# Editing a minibinder against an Actinomycetes tail terminator

The target was the tail terminator from Actinomycetes.

Target sequence: MAIDIDALLRRVVGDVFAADVRVDYSTEKAPHEHRVRLTDPSGTRHAGLRASYEWFEAVVFDLDVSTALYDYDDEEDDKEAVLRALALVVRAYLDGEGRIVQRRGLLRSSPVLRVEMLGREWELGRRWSRPHYP

Starting binder sequence: PEEAIRNFIELVEMIKTMTPEQKEAVKKAYKKRFKKNEELKDTAGQLLGAALNPGENSPEPEELMDPVVAEAVAGLKEIAEEVKAAS

Co-folded model of the target and the binder:
């Protein structure tokens, strides 16, 4: 039986985010058809989560940065763990955490958001961003 | 530097020539291959996603030279070779 990704996203968001966080769900065409926009209570920080069956993404709209994790099996617990990790990173950002640094590319620099969560340092960037571990 | 880019391109080409069944075998195998190193596992997952969906969220050339990325690409290529040989 296929996992209901929309239901999974809604459950994780309900578990992770306080009631005063503004939550706006949407459904889009693939990929990442299940989406939520999250805004902190003061209205100053804007982030989101995006999900499909195998692709899960955290987005920080204020900086146009993101990171993704993937889970290719049919185990709901594994997919929930991935999505929960990303949700916790987003929550940390909405709570005012995170450091903004500039990453030098070949022709220009771009912002990178670094967030400490779950014993590791997460990086969200404008293009591909890899997991960083201390 | 050119070797790192070539290794990723080769991975993409190997995945591109796979049947749906072979692609599923790669997806199932990589987590076991990297289970002892969560950073490698997550990095390999992202690289596999890029190879399965070319043109969406692909690493930049300088990112392919990162030692962790290079190790993940190498491991994925080994898995892909094993899957093709078993077919």
């Amino acid at each position: 039986m296929a996992i209901d990704i929309d239901a999974l996203l809604r459950r994780v968001v309900g578990d992770v985010f306080a009631a005063d966080v503004r939550v706006d769900y949407s459904t889009e065409k693939a990929p990442h058809e299940h989406r939520v926009r999250l805004t902190d209570p003061s209205g100053t920080r804007h982030a989101g989560l995006r999900a499909s069956y195998e692709w899960f993404e955290a987005v920080v709209f204020d900086l146009d940065v993101s990171t993704a994790l993937y889970d290719y099996d049919d185990e709901e617990d594994d997919k929930e763990a991935v999505l929960r990790a990303l949700a916790l990173v987003v929550r940390a950002y909405l709570d005012g955490e995170g450091r903004i640094v500039q990453r030098r590319g070949l022709l220009r620099s771009s912002p990178v958001l670094r967030v400490e969560m779950l014993g590791r340092e997460w990086e969200l960037g404008r293009r591909w961003s890899r997991p960083h571990y201390p | 530097p050119e070797e790192a880019i070539r290794n990723f391109i080769e991975l993409v080409e190997m995945i591109k020539t796979m049947t749906p069944e072979q692609k599923e075998a790669v997806k199932k195998a990589y987590k076991k291959r990297f289970k002892k190193n969560e950073e490698l596992k997550d990095t390999a997952g992202q690289l596999l996603g890029a190879a399965l969906n070319p043109g969406e969220n692909s690493p930049e050339p300088e990112e392919l030279m990162d030692p962790v990325v290079a190790e993940a690409v190498a491991g994925l290529k080994e898995i892909a070779e094993e899957v093709k040989a078993a077919s």

Nothing was measured in a laboratory: all structures and outcomes were computed predictions.

## Glutamate 63 to aspartate

The first candidate changed glutamate 63 to aspartate in the binder's fourth helix. The predicted effect was beneficial, and it replaced the starting design as the baseline. Glu63 had formed a salt bridge with the target's Arg103 and rested against its Trp128. The shorter Asp63 kept only the tryptophan contact, while the binder's Glu39 gained a hydrogen bond to the backbone of target Tyr133. This exchange did not clearly explain the gain.

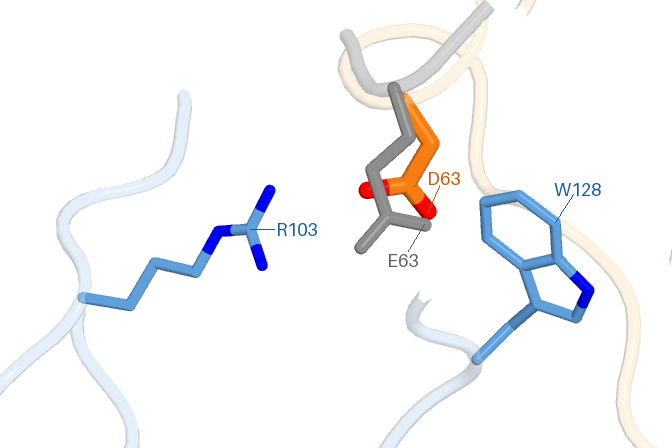
Glutamate 63 to aspartate beside target Arg103 and Trp128, with the old side chain in gray, the new one in orange and target residues in blue. Here and below, any dashes link polar atoms that lie close in one sampled model; some don't hold up in repeat predictions, and the text doesn't count them.

## Valine 68 to isoleucine

With valine 68 changed to isoleucine, affinity was expected to stay about the same, so the baseline stood. Both hydrophobic side chains, in the fifth helix, lay against the target's Arg130. The binder's Glu39 lost its new hydrogen bond at no evident cost.

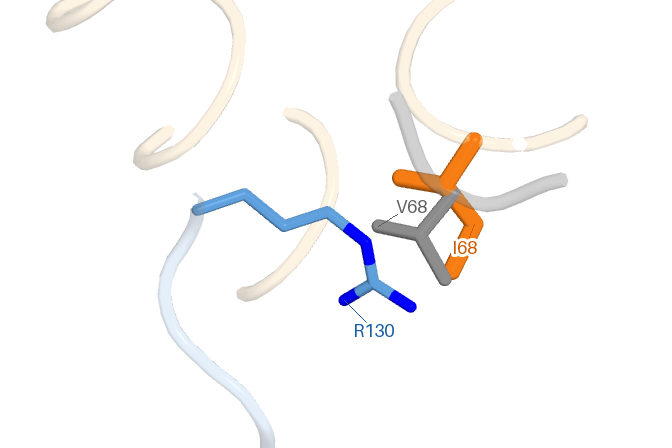
Valine 68 to isoleucine beside target Arg130.

## Lysine 27 to asparagine

The lysine 27 to asparagine candidate was predicted to bind less strongly and was set aside. From the second helix, Lys27 had touched the target's Tyr72 and formed a salt bridge with its Glu54. The candidate could not be placed reliably, so its contacts were unknown, but a short, neutral amide could not have supplied that charge pairing.

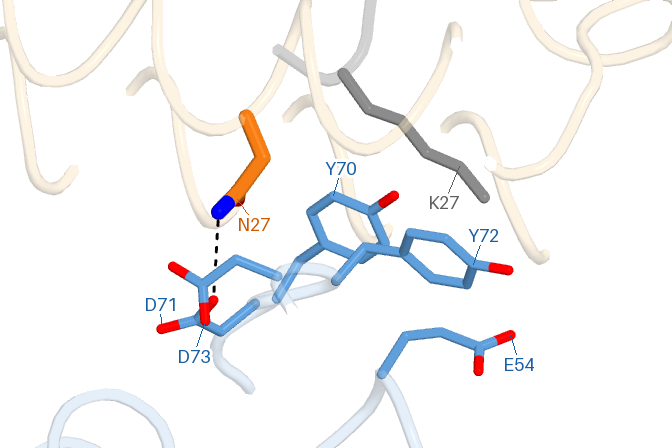
Lysine 27 to asparagine near target Glu54, Tyr70 and Tyr72.

## Lysine 27 to glutamine

For lysine 27 to glutamine, the computed binding outlook was strongly negative, and the baseline was kept. Again, no dependable arrangement of the complex emerged. Glutamine is longer than asparagine but also uncharged, which suggested that extra reach could not replace lysine's attraction to the target's Glu54.

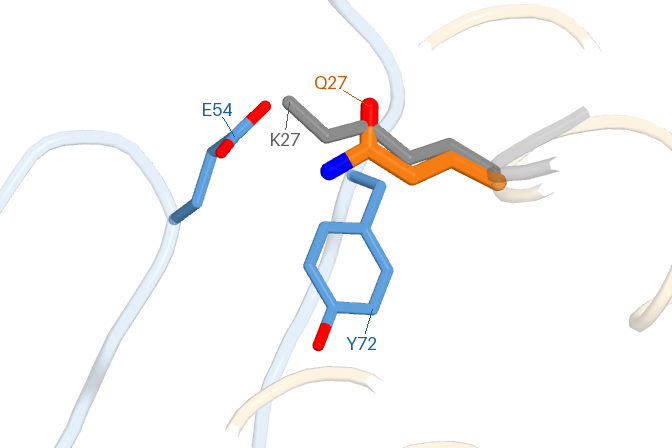
Lysine 27 to glutamine near target Glu54 and Tyr72, with the candidate overlaid on the baseline's pose.

## Glutamate 38 to aspartate

Changing glutamate 38 to aspartate made little predicted difference and was not carried forward. Glu38, in the third helix, had leaned on the target's Tyr133, which the shorter Asp38 only grazed. Elsewhere, binder Asp63 gained a salt bridge with target Arg103, and binder Gln46 lost contact with target Trp128. Close packing at position 38 appeared dispensable.

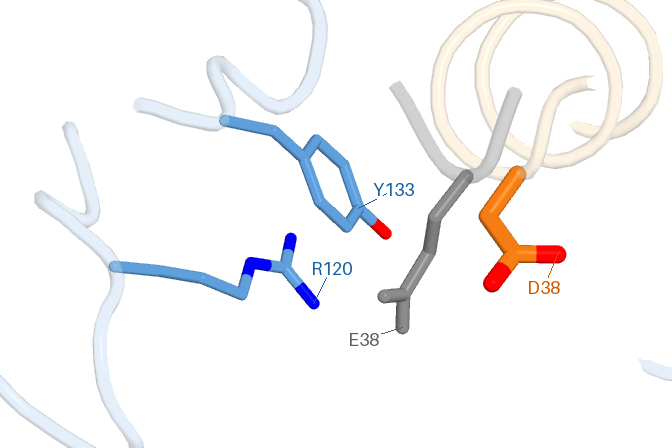
Glutamate 38 to aspartate near target Arg120 and Tyr133.

## Lysine 27 to glutamate

The lysine 27 to glutamate edit was computed to be highly detrimental and was dropped. Its binding mode was uncertain, but reversing the charge would have set an acid near the target's Glu54, in place of a salt bridge. All three replacements removed the positive charge, the likeliest common cause of their setbacks.

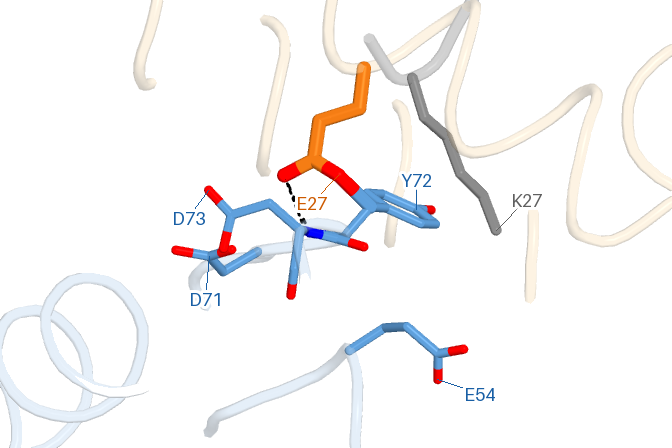
Lysine 27 to glutamate near target Glu54, Asp71, Tyr72 and Asp73.

## Aspartate 66 to tryptophan

Once aspartate 66 became tryptophan, predicted affinity fell, and the baseline stayed. This loop residue had formed a salt bridge with the target's Arg130, whereas the neutral ring merely lay against it. Binder Lys31 also lost its salt bridge to target Asp71, and binder Glu38 and Glu39 lost interactions with target Tyr133. Bulk seemed a poor substitute for complementary charge.

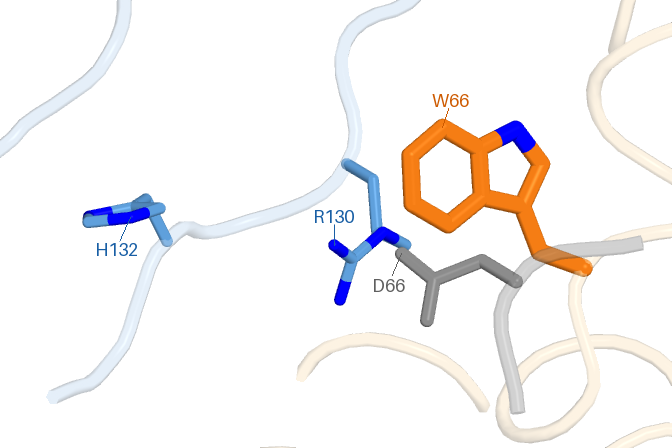
Aspartate 66 to tryptophan near target Arg130 and His132.

## Glutamate 60 to aspartate

The glutamate 60 to aspartate candidate was expected to bind about as strongly as the baseline, which was retained. In a binder loop, Glu60 had rested against the target's Arg127, and Asp60 formed a salt bridge with it instead. Binder Glu38 lost its contact with target Tyr133. Either acid appeared to suit this basic neighbor.

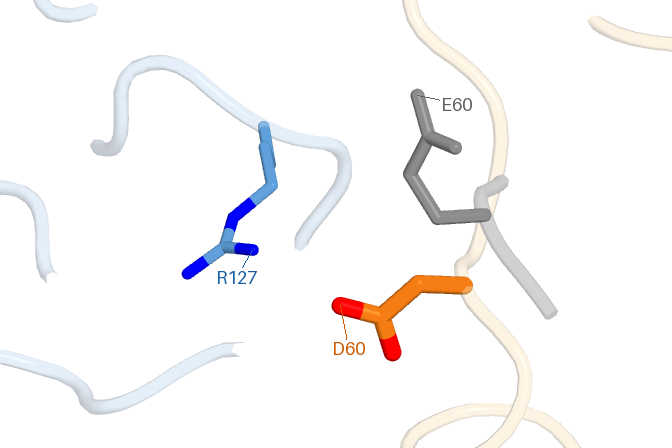
Glutamate 60 to aspartate beside target Arg127.

## Lysine 31 to tyrosine

The predicted outlook for lysine 31 to tyrosine was neutral, leaving the baseline in place. Lys31, in the second helix, had formed salt bridges with the target's Asp71 and Asp73. Tyr31 instead packed against target Tyr72 and Asp73 and hydrogen-bonded to their backbone, which plausibly compensated for the missing charge.

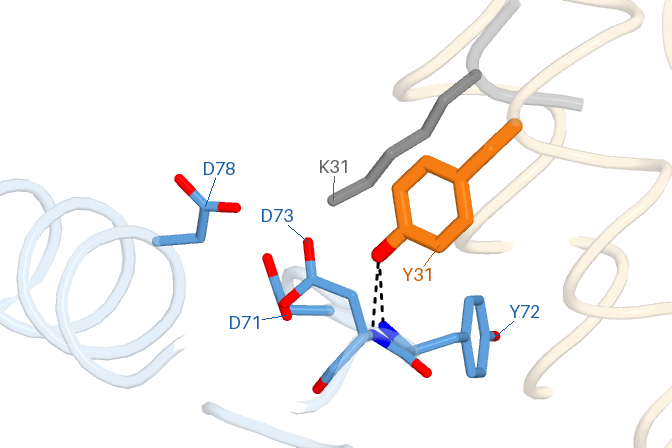
Lysine 31 to tyrosine near target Asp71, Tyr72, Asp73 and Asp78.

## Valine 69 to tryptophan

Changing valine 69 to tryptophan was predicted to impair binding, and the edit was discarded. Val69 had presented a compact hydrophobic surface from the fifth helix to the target's Trp128. A much larger ring may have crowded this spot, although the modelled complex was too uncertain to show it.

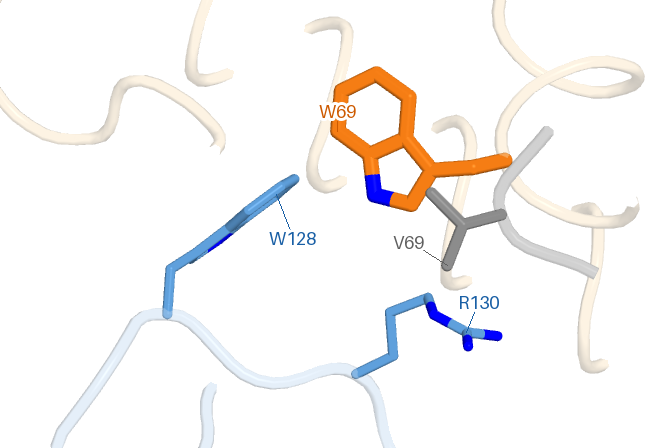
Valine 69 to tryptophan near target Trp128 and Arg130.

## Glutamine 46 to arginine

The computed verdict on glutamine 46 to arginine was unfavorable, so the baseline held. From the third helix, Gln46 had hydrogen-bonded to the backbone of the target's Ala68 and Ser129 while nestling against its Tyr70, Trp128 and Pro131. Arg46 kept most of this but lost Ala68. Binder Glu38 and Glu39 also lost interactions with target Tyr133, as did binder Thr43 with target Arg130. Glutamine's smaller amide, both a donor and an acceptor, probably fitted the exposed backbone better.

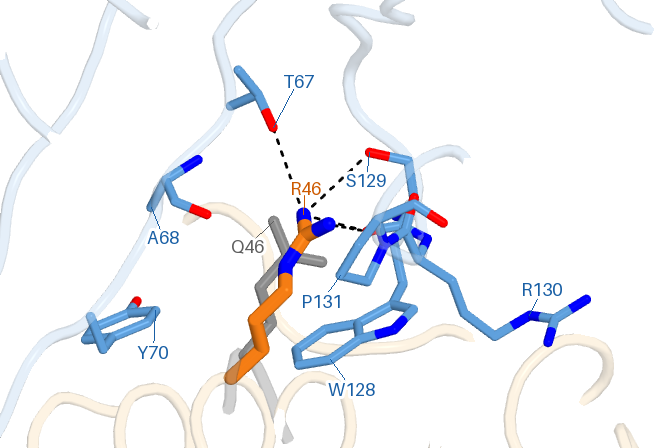
Glutamine 46 to arginine among target Ala68, Tyr70, Trp128, Ser129 and Pro131.

## Leucine 52 to proline

With leucine 52 changed to proline, affinity was expected to be lower, and the candidate was not kept. Leu52 had only brushed the target's Tyr72, and the new complex could not be modelled with confidence. Proline lacks a backbone amide hydrogen, so it may have distorted the third helix.

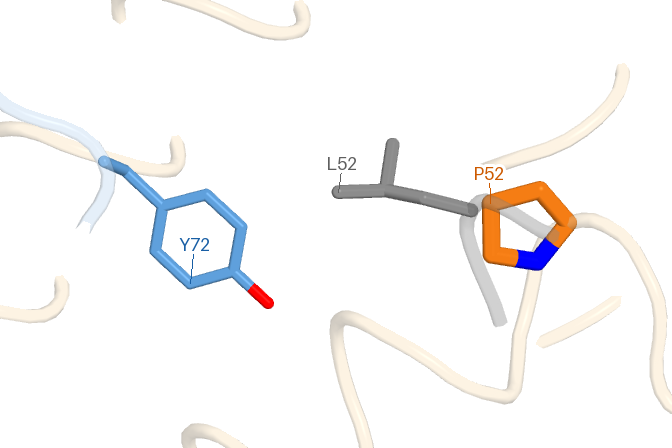
Leucine 52 to proline near target Tyr72, with the candidate overlaid on the baseline's pose.

## Aspartate 63 to isoleucine

The aspartate 63 to isoleucine candidate was predicted to bind more weakly, so aspartate remained. Ile63 left the target's Trp128 and lay against its Arg127. Binder Asp42 gained contact with target Leu69, but binder Glu38 and Glu39 lost interactions with target Tyr133, and binder Thr43 with target Arg130. With arginines nearby, a short acid plausibly suited this position better than a hydrophobic group.

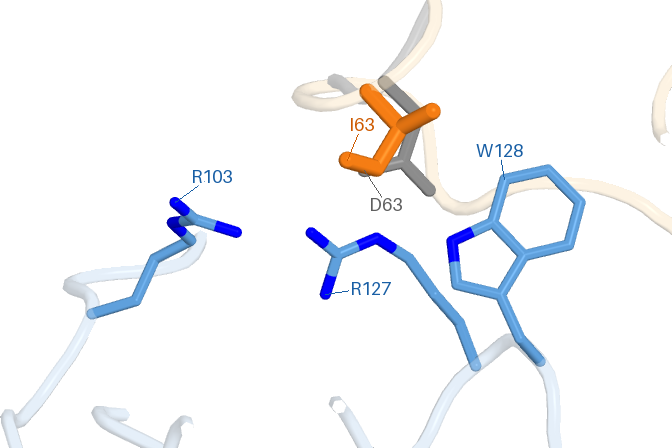
Aspartate 63 to isoleucine near target Arg103, Arg127 and Trp128.

## Glycine 49 to asparagine

For glycine 49 to asparagine, the computed outlook was strongly positive, and this candidate became the baseline. Gly49, in the third helix, had offered only a backbone hydrogen bond to the target's Tyr72. Asn49 kept it, and both packed against and hydrogen-bonded to target Tyr70. The amide apparently filled unused space while finding a polar partner.

Elsewhere, the binder's Lys28 and Lys31 gained salt bridges with the target's Asp74 and Asp78, respectively. Binder Asp42 met target Leu69, while binder Asn53 lost contact with target Trp55.

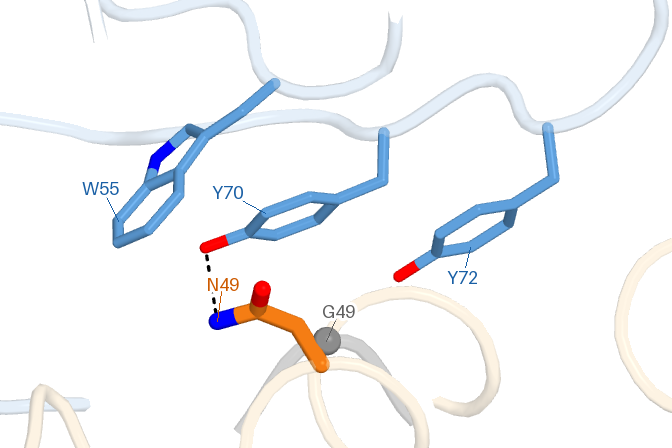
Glycine 49 to asparagine near target Trp55, Tyr70 and Tyr72.

## Asparagine 49 to isoleucine

Changing asparagine 49 to isoleucine brought a large predicted impairment, so asparagine stayed. Ile49 packed against the target's Trp55 and Tyr70 but lost the hydrogen bonds to its Tyr70 and Tyr72. Other contacts shifted: binder Glu24 replaced binder Tyr30 against target Tyr72, and binder Glu38 lost a salt bridge to target Arg120. Asparagine's advantage therefore seemed to depend on polarity and shape as well as size.

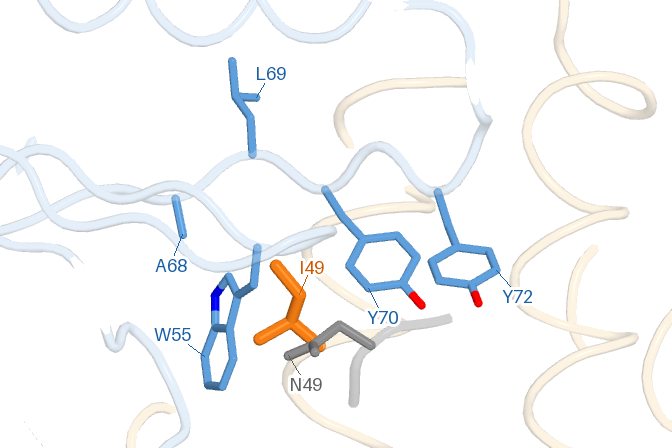
Asparagine 49 to isoleucine near target Trp55, Tyr70 and Tyr72.

## Leucine 52 to phenylalanine

The leucine 52 to phenylalanine edit was computed to be detrimental and was not adopted. Like leucine, the ring made only glancing contact with the target's Tyr72, and binder Lys28 lost its salt bridge to target Asp74. Local contacts explained little. As with proline, the cost may have come from disturbing the binder's own structure.

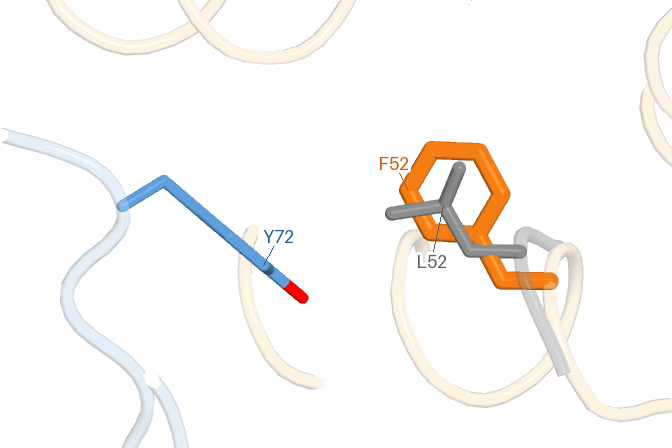
Leucine 52 to phenylalanine near target Tyr72.

## Glutamate 39 to aspartate

Once glutamate 39 became aspartate, predicted affinity rose, and the candidate became the baseline. Both acids, in the third helix, formed a salt bridge with the target's Arg130. Glu39 had also touched target Tyr133 and hydrogen-bonded to its backbone, whereas Asp39 packed against and hydrogen-bonded to target His132.

The binder's Asp42 made the same switch from tyrosine to histidine, and its Glu38 also left the tyrosine. Binder Gln46 gained a hydrogen bond to target Thr67. The shorter acid apparently allowed a better fit around the target's C-terminal loop.

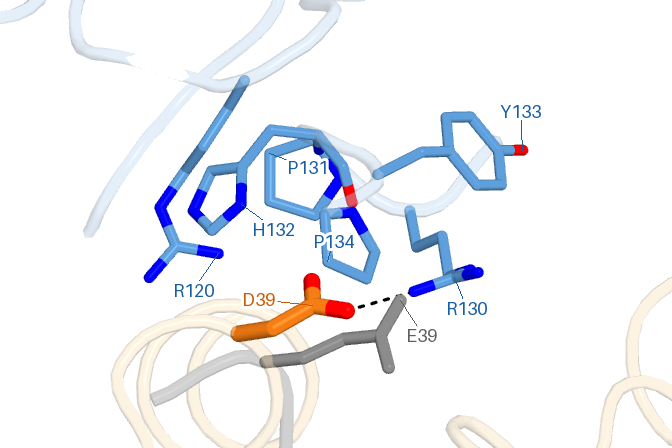
Glutamate 39 to aspartate near target Arg130, His132 and Tyr133.

## The resulting design

The best design combined glutamate 63 to aspartate, glycine 49 to asparagine and glutamate 39 to aspartate. It was predicted to bind far better than the starting design, with a confidently modelled interface in which binder Asp63 formed salt bridges with the target's Arg103 and Arg127.

Final binder sequence: PEEAIRNFIELVEMIKTMTPEQKEAVKKAYKKRFKKNEDLKDTAGQLLNAALNPGENSPEPEDLMDPVVAEAVAGLKEIAEEVKAAS

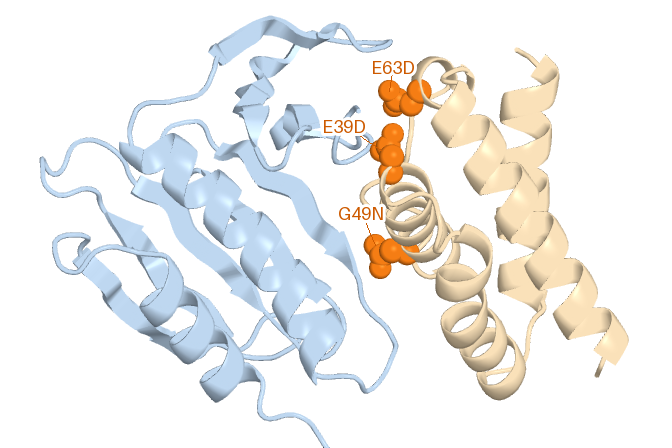
The final complex, with the target in pale blue, the binder in pale orange and side chains differing from the start as orange spheres.

## What the predictions favored

At the center of the interface, the predictions favored amides: binder Gln46 against the target's exposed backbone, and binder Asn49 against its Tyr70. Asn49 gave the largest computed gain.

On either side, they favored complementary charge. Binder Lys27 suited the target's Glu54, while binder position 31 accepted lysine or tyrosine. Facing the target's Arg103, Arg127 and Arg130, the binder fared best with aspartate at 39, 63 and 66, and either acid at 60. Compact hydrophobic residues suited binder position 69, against target Trp128, and position 68, against target Arg130.

The binder changes to avoid were removing the positive charge at 27, placing arginine at 46, isoleucine at 49 or 63, or tryptophan at 66 or 69, and replacing Leu52 with proline or phenylalanine.